# Interface swaps in a minibinder against YoqH

The target is protein YoqH from Bacillales.

Target sequence: MKQLVLSLLLFGSVIFSPMQTKAASSVTVPCSLILKPVDSGYPNAMGAALVYKVKLTPSFPRTSISIHALHLPKPSSFGDYDRFEGFAFIPNVISWRFPLYPTPETDGPTWAGRLDSITAELENVQIQVRLSNVKTGKLGPVILANSINYCK

Starting binder sequence: PTQEEILLALYRKYTEIFKEEGKDPKIVEAVYNAFLKMLKMTNDEKDIKKIVRTFELIMKFLLQ

Backbone model:
Amino acid sequence: MKQLVLSLLLFGSVIFSPMQTKAASSVTVPCSLILKPVDSGYPNAMGAALVYKVKLTPSFPRTSISIHALHLPKPSSFGDYDRFEGFAFIPNVISWRFPLYPTPETDGPTWAGRLDSITAELENVQIQVRLSNVKTGKLGPVILANSINYCK
Amino acid sequence: PTQEEILLALYRKYTEIFKEEGKDPKIVEAVYNAFLKMLKMTNDEKDIKKIVRTFELIMKFLLQ
Repeated sequence: MKQLVLSLLLFGSVIFSPMQTKAASSVTVPCSLILKPVDSGYPNAMGAALVYKVKLTPSFPRTSISIHALHLPKPSSFGDYDRFEGFAFIPNVISWRFPLYPTPETDGPTWAGRLDSITAELENVQIQVRLSNVKTGKLGPVILANSINYCK
Repeated sequence: PTQEEILLALYRKYTEIFKEEGKDPKIVEAVYNAFLKMLKMTNDEKDIKKIVRTFELIMKFLLQ
């Protein structure tokens, strides 16, 4: 009857052009990035995140993020917090959290942990070290952060 | 030797270990480059030594 319907479908396809504007370039793994303190009150705090692929089977690769942080402030100085967690997220999309564990050292522990279960592509992921409480599960203030886009 | 020289030696050691274990030695390079930057962020000798020890802990963790 009317070619207008066909033209509308073609026009709709152009309007729905994929969000694949080549904006989000995936990082090349394996790579690492420095986690920087978010506040000048922690001038010696620092960390590194490592991002790499892990193959459980040939068909199902996963991405791991490991975090290693040094000179973190005492958790209790921020209220009812007793540990640190890694926190990775894509704003308004998805998040992952995992505990960090202290190493036994006389001059203050390194906090370390790893998440091995990521199946999503990692674009625009923000990576943080945050305070938490083991009993309540409450996430607290961010101490270290950076974007995966600096992973090299 | 300086702590930077120790870190370079650890980088070379673990590059070979990763190759022997059939793991990607570019993982070692990525961590080494980050840790060189971390060494330049401080002048405190205790911090510098801890950064170098942490590099080796990470390498051992990744080899498990």

All structures and binding effects here are computed predictions, so experiments might show something different.

## Trial 1: A34W

Swapping A34 in the binder's helix 2 for tryptophan is predicted to destabilize the complex. The alanine only grazes target S32 and I34, and the variant cannot be placed reliably on the target. There are no new contacts to inspect, but an indole ring may be more than this spot can hold. The starting design remains the incumbent, meaning the best so far.

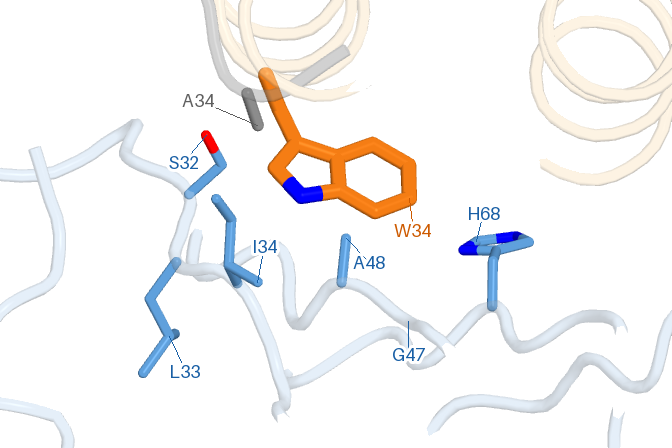
A34W near target S32, I34 and A48, with the old side chain in gray, the new one in orange and target residues in blue. Throughout, dashed lines are the polar contacts of just the one model drawn; only those that persist from model to model count as bonds in the text.

## Trial 2: F61Q

F61Q, in helix 3, leaves predicted stability about the same. The phenylalanine rests against target H68 and R114, whereas glutamine just brushes H68, and binder L62 loses touch with target L50. The contacts don't explain why this thinner packing costs so little. The incumbent stands.

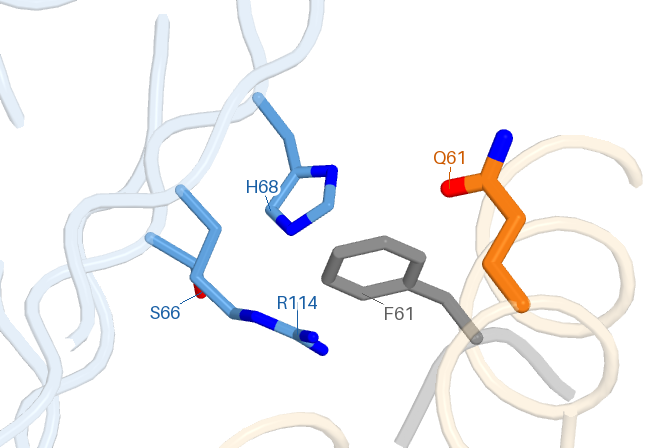
F61Q with target S66, H68 and R114.

## Trial 3: F61E

Glutamate at the same position is also predicted to be neutral. E61 trades the ring's packing for a salt bridge to target R114. Binder M38 and I51 pick up target A48 and L70 respectively, while binder L62 again loses target L50. The gains and losses may cancel, and F61 stays.

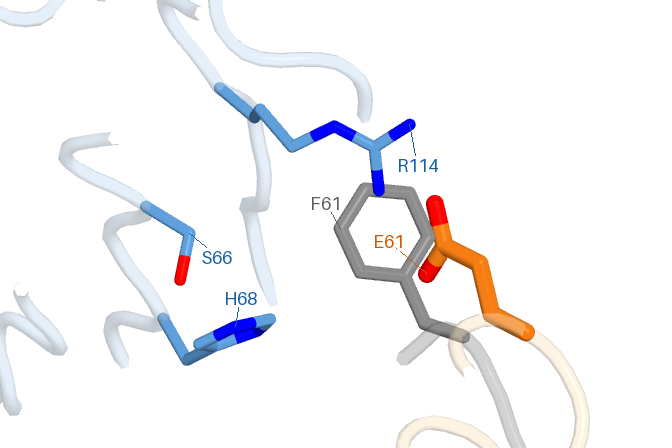
F61E beside target S66, H68 and R114.

## Trial 4: D47V

The helix 3 swap D47V is predicted to stabilize the complex greatly. Aspartate touches and hydrogen-bonds to target H71. Valine gives up that bond but nestles against both N44 and H71 in the target's loops. Nearby, binder K50 gains contact with target H71 and a salt bridge to target D107, and binder R53 pairs with target E105.

Removing the carboxylate is a plausible cause, since it is costly to shield from water and may compete with the target's acids for the binder's basic side chains. This variant becomes the incumbent.

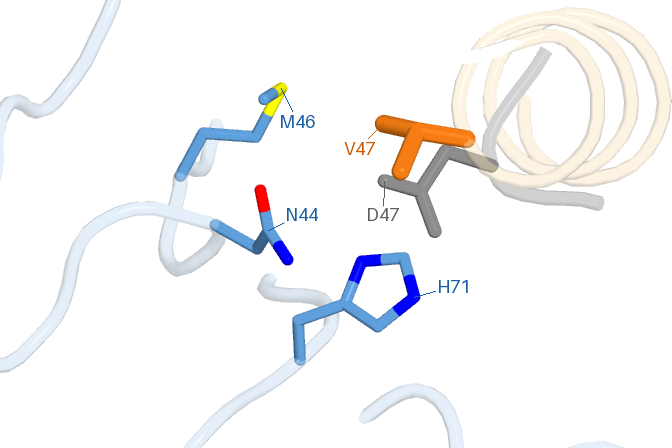
D47V among target N44, M46 and H71.

## Trial 5: I27M

I27M, in helix 2, is predicted to stabilize the complex further. Both side chains lie against target P30, L50 and Y52, so a change of partners doesn't account for the gain. Perhaps flexible, unbranched methionine fits this hydrophobic patch better, and it generally suits a helix more than isoleucine does. The incumbent now carries D47V+I27M.

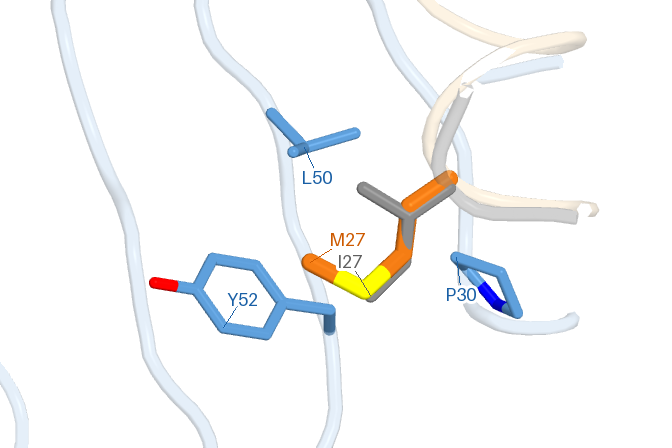
I27M with target P30, L50 and Y52.

## Trial 6: M41A

Trimming M41 in helix 2 to alanine is predicted to destabilize the complex severely. The methionine leans on target I34, and without it the binder has no dependable modelled placement. Alanine is probably too short to cover that hydrophobic strand residue. The incumbent keeps M41.

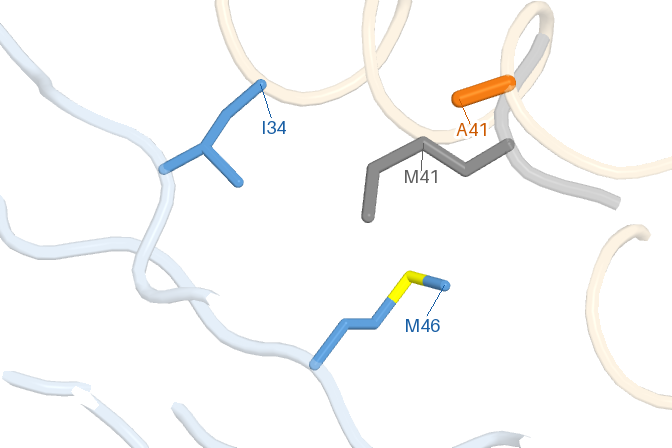
M41A near target I34 and M46.

## Trial 7: I58M

A large stabilization is predicted for I58M in helix 3. Like isoleucine, methionine sits against target H68, so the contact changes lie elsewhere. Binder F35 now meets target A48, binder L57 reaches target E105, and binder T54 shifts from target L70 to H68. The more pliable side chain may let both helices settle onto the target's strands. The incumbent becomes D47V+I27M+I58M.

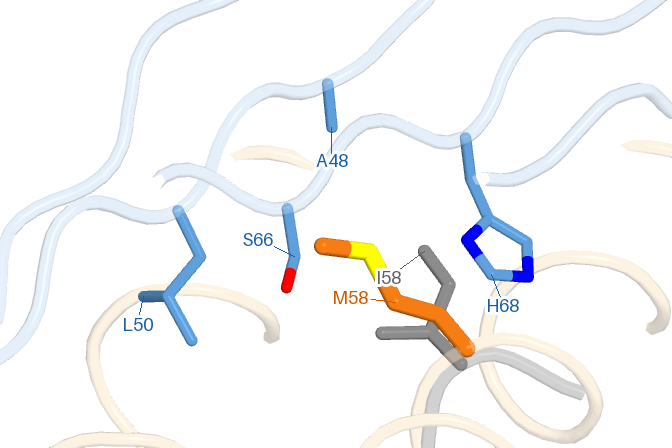
I58M alongside target A48, L50, S66 and H68.

## Trial 8: K50H

Predicted stability holds steady with K50H in helix 3. Lysine runs along target L70, H71 and E105 and hydrogen-bonds to the backbone of target G108. Histidine keeps L70 and H71 and bonds to H71 instead. Binder T54 gains a hydrogen bond to target T110, while binder L57 loses target E105. It looks like an even trade, and K50 stays.

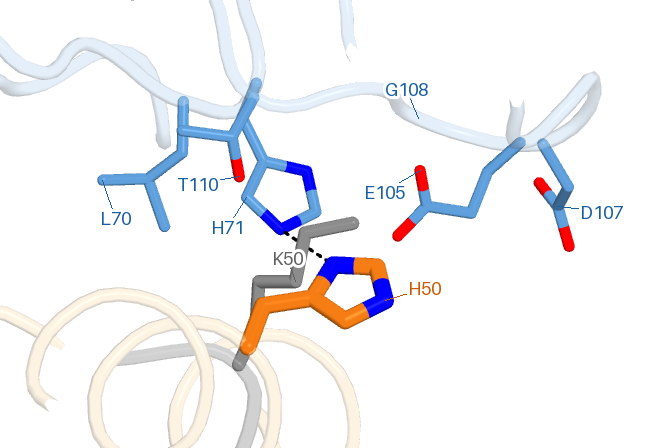
K50H with target L70, H71, E105 and G108.

## Trial 9: T54H

Histidine in place of T54, in helix 3, is predicted to destabilize the complex sharply. Threonine rests on target H68. Histidine instead contacts target L70, E105 and T110, hydrogen-bonding to the latter pair. Binder M41 gains target M46, and binder K50 bonds to the backbone of target D107. However, binder F35, K50 and L57 lose their packing against target A48, L70 and E105 respectively.

The ring seems to make its bonds at the expense of the surrounding fit, so extra hydrogen bonds need not mean a better interface. The swap is dropped.

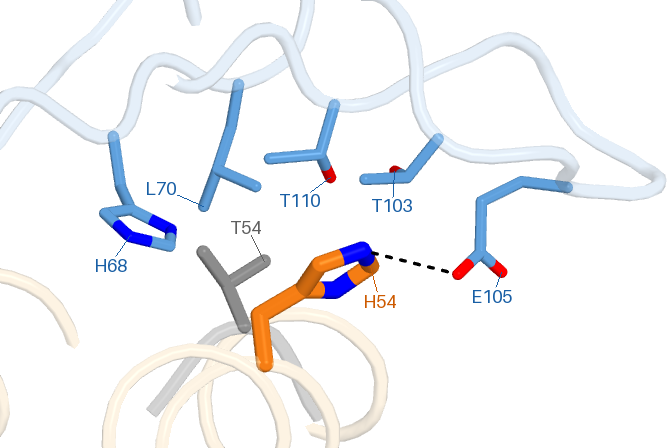
T54H among target H68, L70, E105 and T110.

## Trial 10: K26L

K26L, in helix 2, makes no appreciable difference to predicted stability. Either residue lies against target P30. Lysine's hydrocarbon stem presumably already gives the proline ring the nonpolar contact that leucine offers. The incumbent is unchanged.

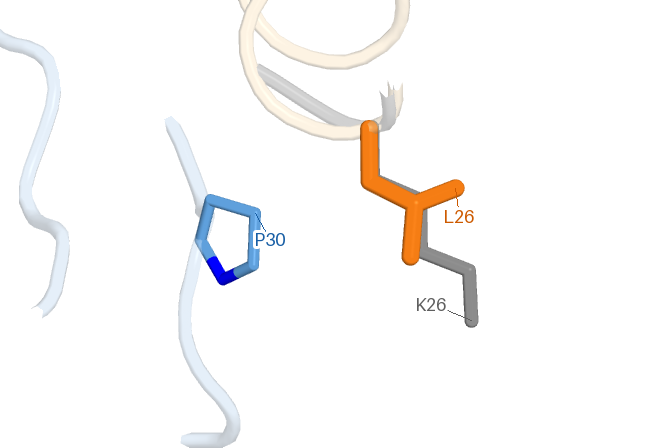
K26L next to target P30.

## Trial 11: V31M

With V31M in helix 2, the complex is predicted to be about as stable as before. Methionine preserves valine's contact with target L50. Elsewhere, binder M58 gains target I67 and binder F61 loses target H68. Valine appears long enough for the job, and it stays.

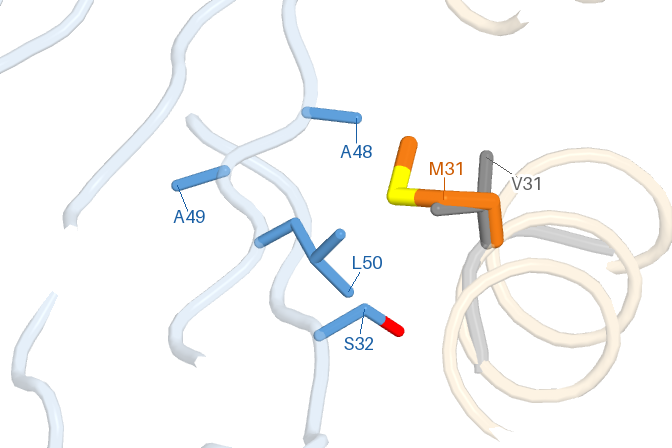
V31M near target S32, A48 and L50.

## Trial 12: L57I

The helix 3 swap L57I is predicted neither to stabilize nor to destabilize the complex. Leucine presses against target E105 and T110, while isoleucine only skims these and target H68 and T103. Binder K50 gains a salt bridge to target E105, which may compensate, and binder T54 moves from target H68 to L70. L57 is retained.

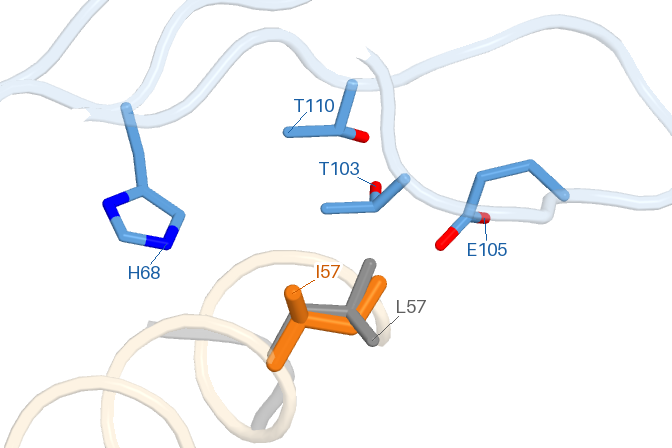
L57I with target H68, T103, E105 and T110.

## Trial 13: A34T

Threonine at binder position 34 leaves predicted stability essentially unchanged. Where alanine makes only glancing contact, threonine hydrogen-bonds to target S32 and sits against target I34. But binder A30 loses its backbone hydrogen bond to that serine, and binder K37 loses the isoleucine. Threonine apparently just takes over its neighbors' work, and it is not carried forward.

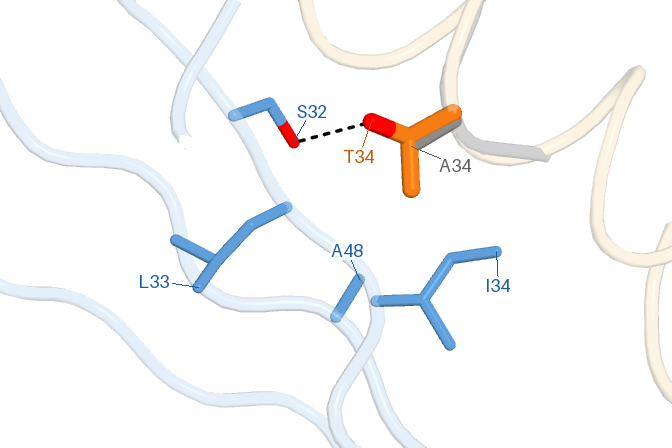
A34T beside target S32, L33 and I34.

## Trial 14: A30V

No real shift in stability is predicted for A30V in helix 2. Alanine touches target C31 and has a backbone hydrogen bond with target S32. Valine spreads over target P30, C31, S32 and K152 but lacks that bond, which may offset the broader packing. The incumbent keeps A30.

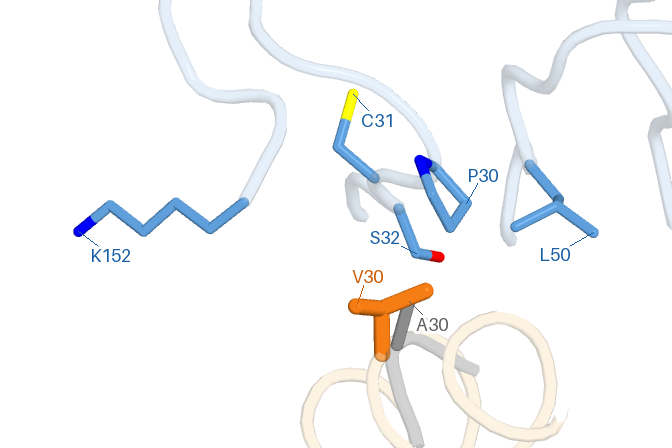
A30V among target P30, C31, S32 and K152.

## Trial 15: V47A

Shortening binder V47 to alanine is predicted to be neutral. Alanine keeps target N44 but no longer reaches target H71. Binder M41 gains target M46, and binder T42 and K50 hydrogen-bond to target N44 and the target D107 backbone respectively. This suggests that the gain from D47V owes more to losing aspartate than to valine's shape. V47 stays.

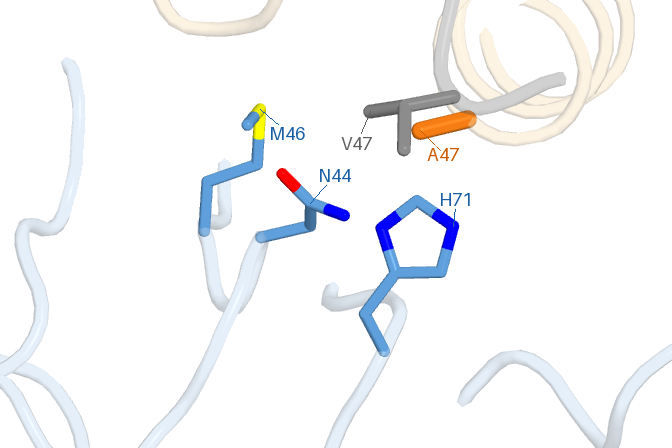
V47A near target N44, M46 and H71.

## Trial 16: K26R

Arginine at binder position 26 comes out level with the incumbent in predicted stability. It contacts target P30 just as lysine and leucine do, which fits the idea that the side chain's carbons matter more here than its charge. K26 remains.

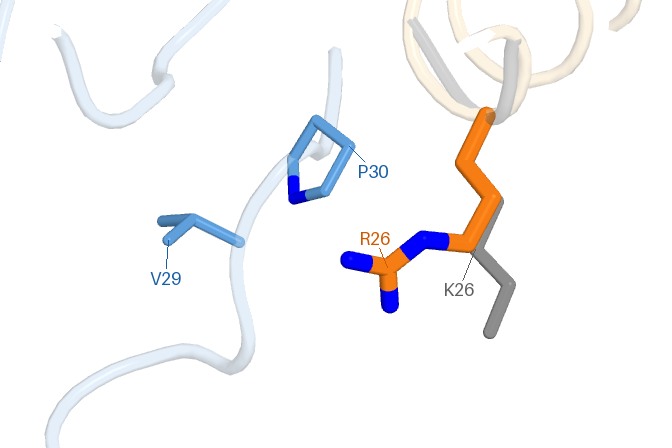
K26R with target V29 and P30.

## Trial 17: T54V

T54V is predicted to destabilize the complex heavily. The contact that threonine makes with target H68 disappears, valine finds no consistent partner, and the binder sits differently on the target. Because the two residues are nearly the same size, bulk alone cannot explain this. Together with T54H, the result suggests that this position needs to be both small and polar. The incumbent keeps T54.

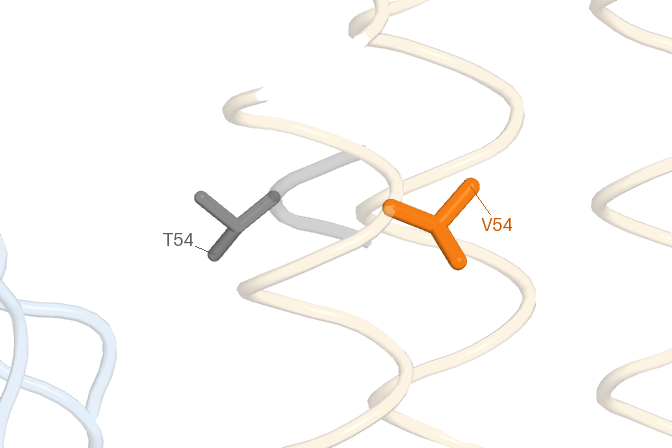
T54V, with the old binder superimposed on the new pose and no target residue near enough to draw.

## Trial 18: A34V

A34V, in helix 2, has little effect on predicted stability. Valine turns alanine's light touch into packing against target S32, L33 and I34. In exchange, binder A30 loses its backbone bond to target S32, and binder M41 loses target I34. As with threonine, a modest increase in size seems to fit but displaces neighboring contacts. A34 stays.

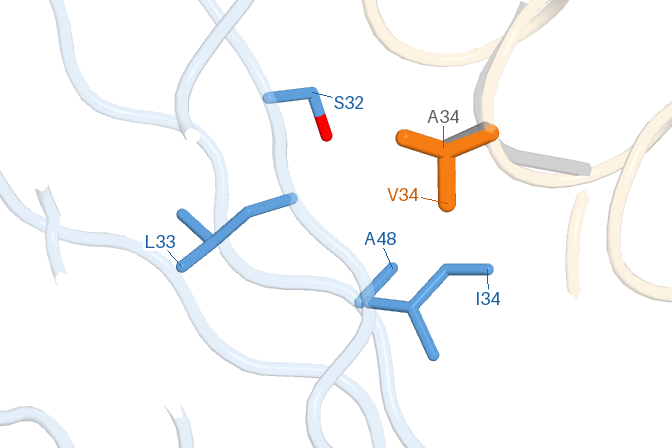
A34V alongside target S32, L33 and I34.

## The final design: I27M+D47V+I58M

The best design in the series carries I27M+D47V+I58M. Together these swaps are predicted to stabilize the complex greatly relative to the start, and the interface is modelled with confidence.

Final binder sequence: PTQEEILLALYRKYTEIFKEEGKDPKMVEAVYNAFLKMLKMTNDEKVIKKIVRTFELMMKFLLQ

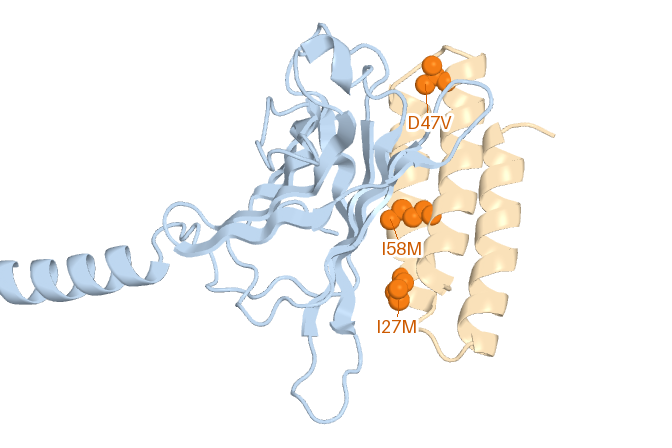
The whole final complex, with the target in pale blue, the binder in pale orange and the I27M+D47V+I58M side chains as orange spheres.

## What YoqH wants from a binder

The predictions favor a largely hydrophobic face on helices 2 and 3, laid across the target's strands. Binder M27, V31 and L62 cover the patch formed by target P30, L50 and Y52. Binder F35, K37, M38, M41 and I51 cover target I34, M46 and A48, while binder T54, M58 and F61 surround target H68. Methionine is favored over isoleucine at binder positions 27 and 58, and strongly over alanine at 41.

Beside the target's loops, the predictions favor a small nonpolar residue at binder position 47, either valine or alanine. Binder K50 and R53 lie against target E105 nearby, with R53 forming a salt bridge. Binder positions 26, 30, 31, 50, 57 and 61 accept the alternatives tried without clear gain, and position 34 accommodates alanine, threonine or valine.

On the binder, the predictions argue against aspartate at 47, tryptophan at 34, cutting M41 back to alanine, and replacing the small, polar T54 with either a larger histidine or a nonpolar valine.